# Fitting a helical minibinder to a MarR family regulator

A tyrosine sits on a strand in the middle of this binding site, with a loop bearing prolines and basic residues to one side and a helix to the other. It belongs to the target, a MarR family transcriptional regulator from Eubacteriales. All structures and effects on binding described here are computational predictions, not measurements.

Target sequence: MDDFIKWVSVASRHTVMHMDRVMAPYGLNASQYMYIVRVCEQPGLTQDRFLRMFYIHPSNVTRALLALEKQGFLERRPNPKDRRTFCVYPTGKALEVYPIITRLRREWQDVLLADLPPDTRAELQEALRAAALRAVAANQEEEDIPYGDN

Starting minibinder, 78 residues: GEEQQKLIERLRAGFKRFQKGNLKKQMKVFKKVEAVGDSGDDDAEEQLAALEEEFEALVAAYSAATKQYIADMQEARQ

Backbone model:
Amino acid sequence: MDDFIKWVSVASRHTVMHMDRVMAPYGLNASQYMYIVRVCEQPGLTQDRFLRMFYIHPSNVTRALLALEKQGFLERRPNPKDRRTFCVYPTGKALEVYPIITRLRREWQDVLLADLPPDTRAELQEALRAAALRAVAANQEEEDIPYGDN
Amino acid sequence: GEEQQKLIERLRAGFKRFQKGNLKKQMKVFKKVEAVGDSGDDDAEEQLAALEEEFEALVAAYSAATKQYIADMQEARQ
Repeated sequence: MDDFIKWVSVASRHTVMHMDRVMAPYGLNASQYMYIVRVCEQPGLTQDRFLRMFYIHPSNVTRALLALEKQGFLERRPNPKDRRTFCVYPTGKALEVYPIITRLRREWQDVLLADLPPDTRAELQEALRAAALRAVAANQEEEDIPYGDN
Repeated sequence: GEEQQKLIERLRAGFKRFQKGNLKKQMKVFKKVEAVGDSGDDDAEEQLAALEEEFEALVAAYSAATKQYIADMQEARQ
């Protein structure tokens, strides 16, 4: 298993490269498309919810939402339950690209998993998800250590 | 074809009208929440709970309409 981290890194890097390429005609990149998917599937999600959903740096989430709003893919509206947050809604532009994003994701997944039978694909997906969640949990336990000296 | 494109345009226009109306109602609820928060009324908590329920219903209707729109557009494009 000495190459496990290498292959996770290679697969992730090349997925980013691929998604950047195929999303470019729609004015999007690999860091943006999941926001569109989530907002189309769950309109009205709070902005702070995105900060916690993607397991990435909060400044990246804030920057992505601002860029997508400026590009006309989403709108932020005041949240009556908490005035410090916004509810995020898709525009027609987002809804136009949503089925395209969904298809391109499935096509890329099929390329990556082409040689695997269905049961093996399901097992790999579950194992990868479990490993990813373990990584998230381990990093959160380390956040109980003073983070400001980084 | 032309029939497919006409259907797509009708679905877009109908959903755009729905979005505008729903979001306008959401803004009205938000302004009422602000007014109740400033009022100092004895029953402010009860008023806010009712307004939050109304807001939740508007968001739920928006989500349901969005899901239906996505499905309708997918079928129209087949």

The binder lays two helices across the target's tyrosine, Y89, reaching the loop from N79 to R83 and the helix that carries L95 and E96. Each mutant is made from the running best, initially the starting design, and compared with it.

## The basic loop and the strands beside it

The first mutation is G37E, in binder helix 1, where the glycine has no steady contact with the target. Introducing it is predicted to raise binding, and this mutant becomes the running best. The glutamate forms a salt bridge with target R83. That charge pairing, perhaps helped by glutamate's greater preference for helices, apparently outweighs two losses: the packing of binder E56 against target K81, and the hydrogen bond from binder Y62 to the backbone of target P90.

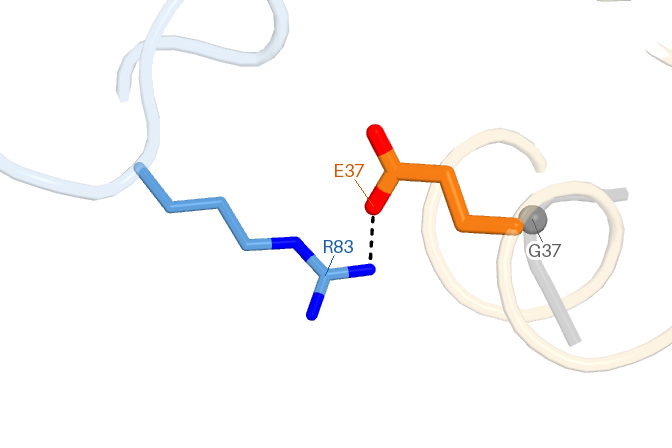
G37E beside target R83, with the old residue in gray, the new one in orange and the target's in blue. In every panel, a dashed line is a polar contact in that particular model; some don't hold up in repeat predictions, and the text doesn't count them.

In helix 2, E56Y replaces a glutamate that still forms a salt bridge with target K81. If it is made, the binder is expected to bind far worse, so E56 stays. The tyrosine rests against K81, and binder V59 and I70 gain contacts with target G44 and C40, respectively. The extra packing seems a poor substitute for the lost charge pair.

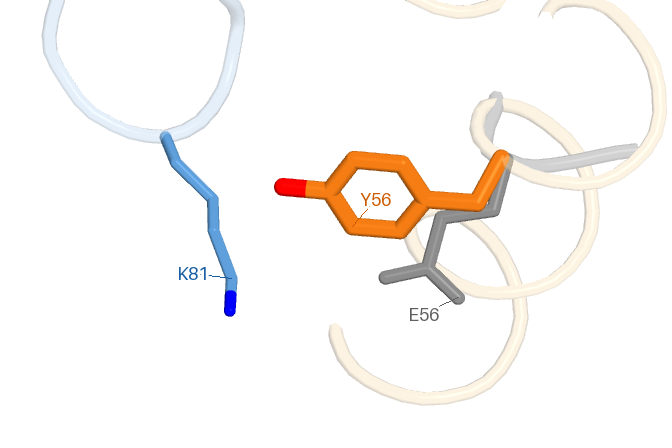
E56Y beside target K81.

Q26K changes the helix 1 glutamine that hydrogen-bonds to target Y89. Predicted binding goes down sharply. The mutant cannot be placed reliably on the target, so its contacts are unknown. One possibility is that lysine, which is charged and cannot accept a hydrogen bond, fails to reproduce the amide's fit with the tyrosine.

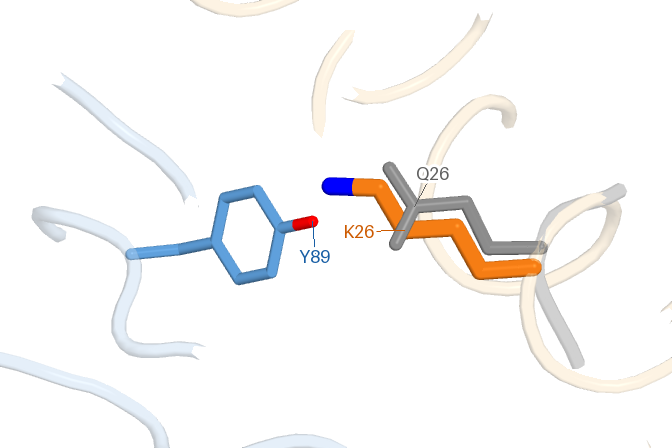
Q26K overlaid on the earlier design's pose, with target Y89.

One turn away, L23I alters a leucine lying against target R77 and Y89. Its modelled affinity trails that of the running best. Isoleucine keeps R77 but loses Y89; elsewhere, binder F30 loses target N79 and binder E56 regains its packing against K81. Moving the branch closer to the backbone probably leaves the side chain the wrong shape to span both strand residues.

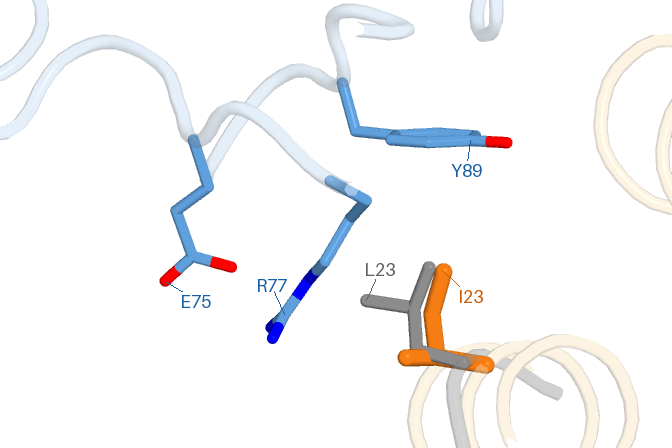
L23I with target E75, R77 and Y89.

F30P replaces the helix 1 ring that covers target P78, N79 and P80. Introducing it is predicted to lower binding greatly. No dependable bound arrangement emerges. Proline lacks the backbone NH that a helix needs for hydrogen bonding, so it likely distorts the helix as well as removing the ring.

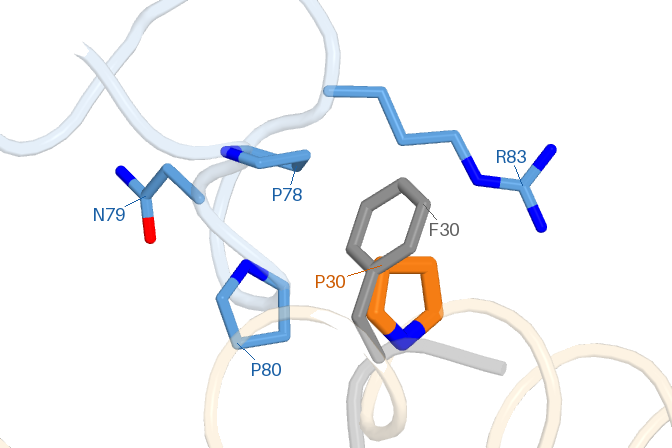
F30P overlaid on the earlier design's pose, with target P78, N79, P80 and R83.

F30A trims the same ring, over the same three target residues, to a methyl group. With this change the binder is expected to bind far worse. Alanine only grazes P80, and binder M27 loses its contact with target P78. Because alanine suits helices well, the likely cause is the loss of nonpolar surface against the prolines.

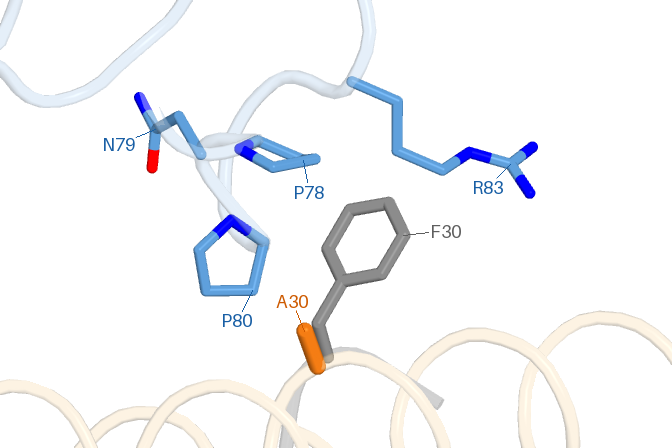
F30A with target P78, N79, P80 and R83.

Nearby in helix 1, M27V shortens the methionine that leans on target P78. Computed binding goes down. Valine makes no lasting contact with the target, which suggests that this position needs methionine's reach.

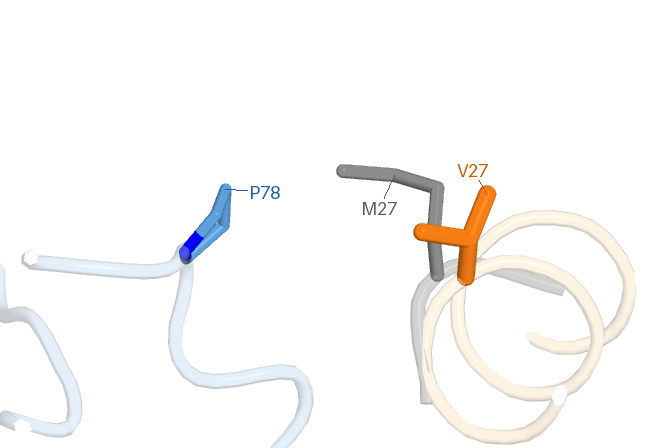
M27V beside target P78.

Q26P returns to the glutamine that hydrogen-bonds to target Y89. The predicted affinity falls far behind that of the running best, and the mutant's placement is uncertain. Proline may bend helix 1, but lysine also fares badly here, so the missing amide is a plausible common cause.

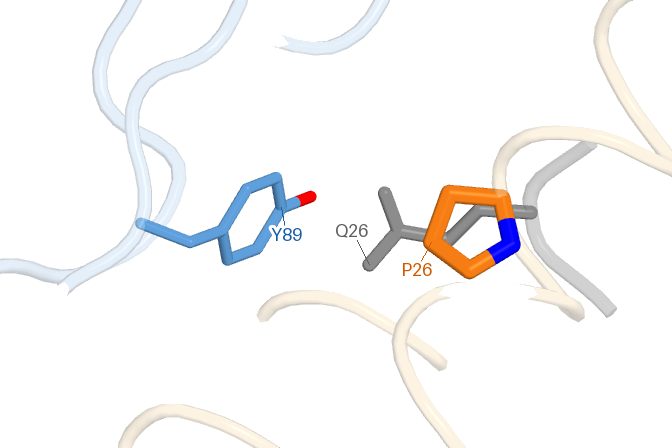
Q26P overlaid on the earlier design's pose, with target Y89.

In helix 2, E52Y replaces a glutamate that lies against target K81 without forming a salt bridge. Introducing it is predicted to raise binding, and it joins G37E in the running best. Tyrosine touches the same lysine, so the contacts alone do not explain the gain, though a ring may cover the lysine's hydrocarbon stem better. Compare position 56, where the identical substitution costs a salt bridge.

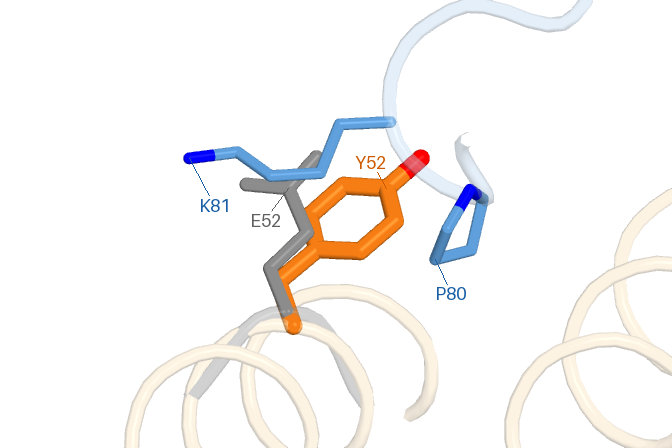
E52Y with target P80 and K81.

## The target helix and the surrounding loops

T66A shrinks a helix 2 threonine that touches target P43. If it is made, the binder is expected to bind better, and the mutation is carried forward. Alanine contacts target L95 instead. Binder R12, F15 and Q19 gain packing against target E96, G92 and T91, respectively, while binder F55 loses target C87. The smaller, helix-favoring residue may let this end of the binder settle closer.

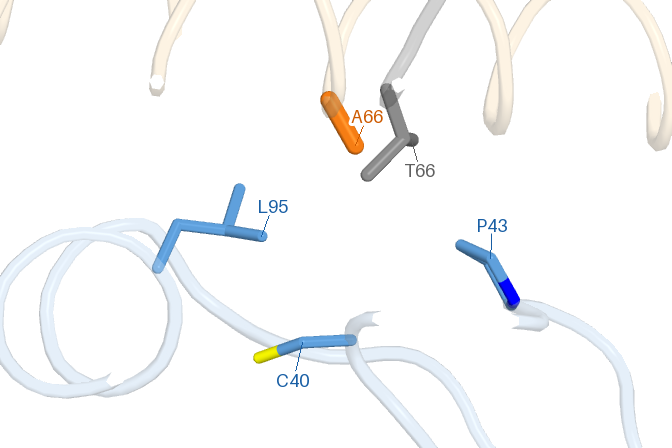
T66A with target C40, P43 and L95.

D38E lengthens a helix 1 aspartate that forms a salt bridge with target R83. Predicted binding stays about where it is, and D38 is retained. The glutamate has no steady target contact. Losing this bridge may matter little because binder E37 also pairs with R83.

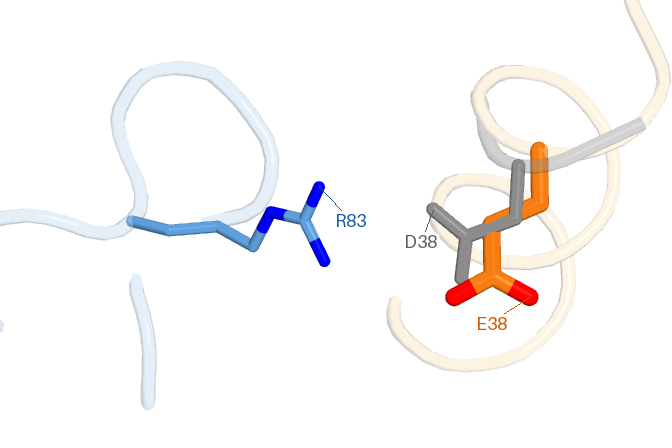
D38E beside target R83.

Toward the other end of helix 1, R12S removes an arginine that both packs against target E96 and forms a salt bridge with it. The modelled affinity roughly equals that of the running best, which keeps R12. Serine only brushes E96. Binder R77 also pairs with that glutamate in the running best, which could make R12 dispensable.

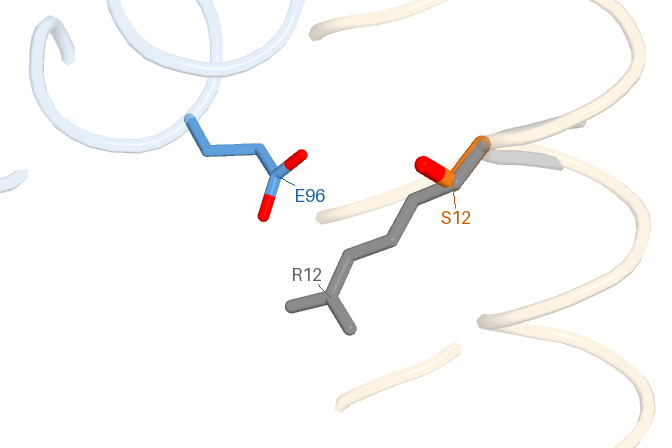
R12S beside target E96.

S63K puts a long, charged side chain in place of a helix 2 serine resting on target P43. Introducing it is predicted to leave binding essentially intact, and it is not adopted. Lysine also touches P43 and finds no new partner, so its charged tip may simply point into solvent.

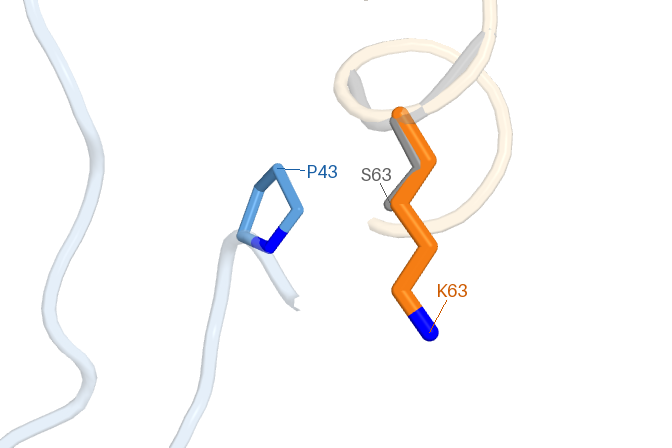
S63K beside target P43.

## The proline surfaces and their neighbors

F30M exchanges the ring over target P78, N79 and P80 for a flexible nonpolar chain. The binder is expected to bind about equally well, and F30 remains. Methionine keeps both prolines and trades N79 for R83, while binder V33 loses target P80. Read alongside the alanine and proline mutants, this suggests that the position needs nonpolar bulk on a sound helix, though not necessarily a ring.

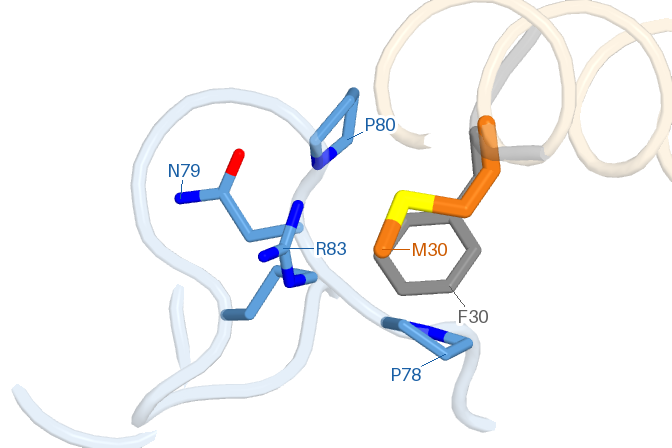
F30M with target P78, N79, P80 and R83.

S63V gives the serine against target P43 a branched, nonpolar replacement. Computed binding stays roughly level, so the serine is kept. Valine touches P43 just as serine and lysine do, implying that this contact depends little on side-chain chemistry.

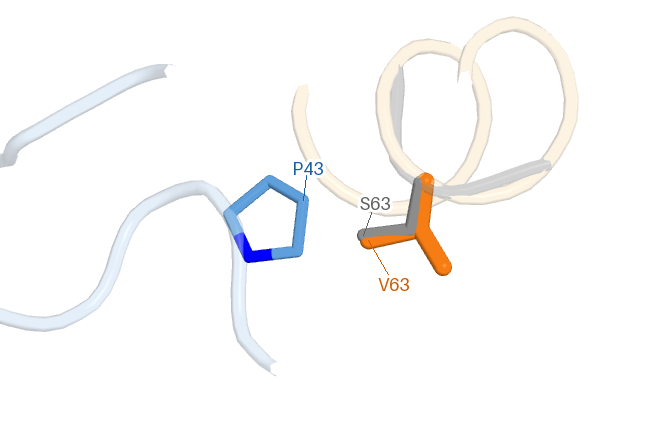
S63V beside target P43.

In helix 1, Q19M replaces a glutamine lying against target T91. Its predicted affinity about matches that of the running best, which is unchanged. Methionine preserves the contact, so a side chain of similar length appears to be enough, with or without an amide.

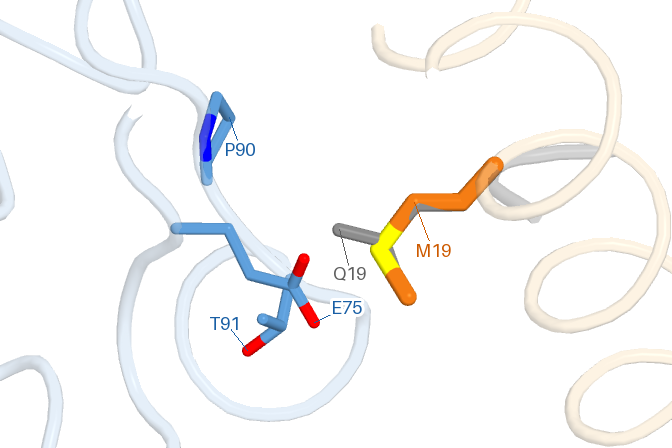
Q19M with target E75, P90 and T91.

E34W substitutes tryptophan for a helix 1 glutamate that touches target R83 without a salt bridge. Introducing it is predicted to leave binding much as it is, and E34 stays. The tryptophan also lies against R83. Aromatic rings can pair favorably with arginine, but here one contact seems merely to replace another of similar worth.

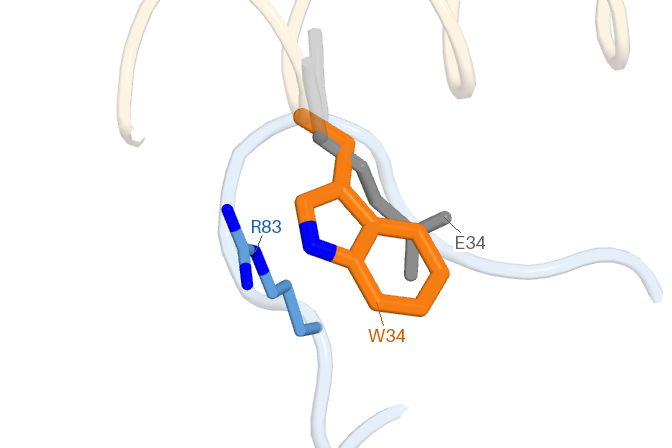
E34W beside target R83.

## The interface as a whole

The best design overall carries G37E, E52Y and T66A, and is predicted to bind far better than the start, with a confidently modelled interface.

Its sequence: GEEQQKLIERLRAGFKRFQKGNLKKQMKVFKKVEAVEDSGDDDAEEQLAALYEEFEALVAAYSAAAKQYIADMQEARQ

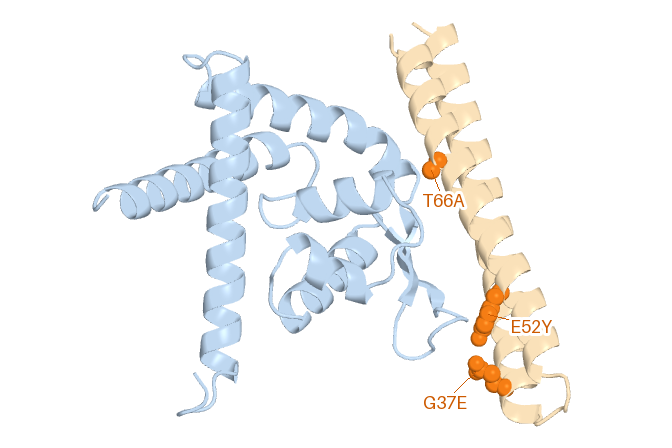
The whole final complex, with the target in pale blue, the binder in pale orange and the side chains that differ from the start as orange spheres.

The predictions favor a closely fitted patch on binder helix 1: leucine at 23 across target R77 and Y89, glutamine at 26 hydrogen-bonded to Y89, a long side chain such as methionine at 27 to reach P78, and phenylalanine or methionine at 30 over P78 and P80. At the target's basic loop, they favor binder glutamates at 37 and 56, paired with R83 and K81, and tyrosine at 52 against K81. Near target L95, they prefer a small alanine to threonine at binder position 66.

Binder positions 12, 19, 34, 38 and 63 tolerate the replacements tried, at least one at a time. The changes to avoid, by these predictions, are proline within the helix 1 patch, lysine at 26, branching close to the backbone at 23 or 27, a small residue at 30, and trading the salt bridge at 56 for packing alone.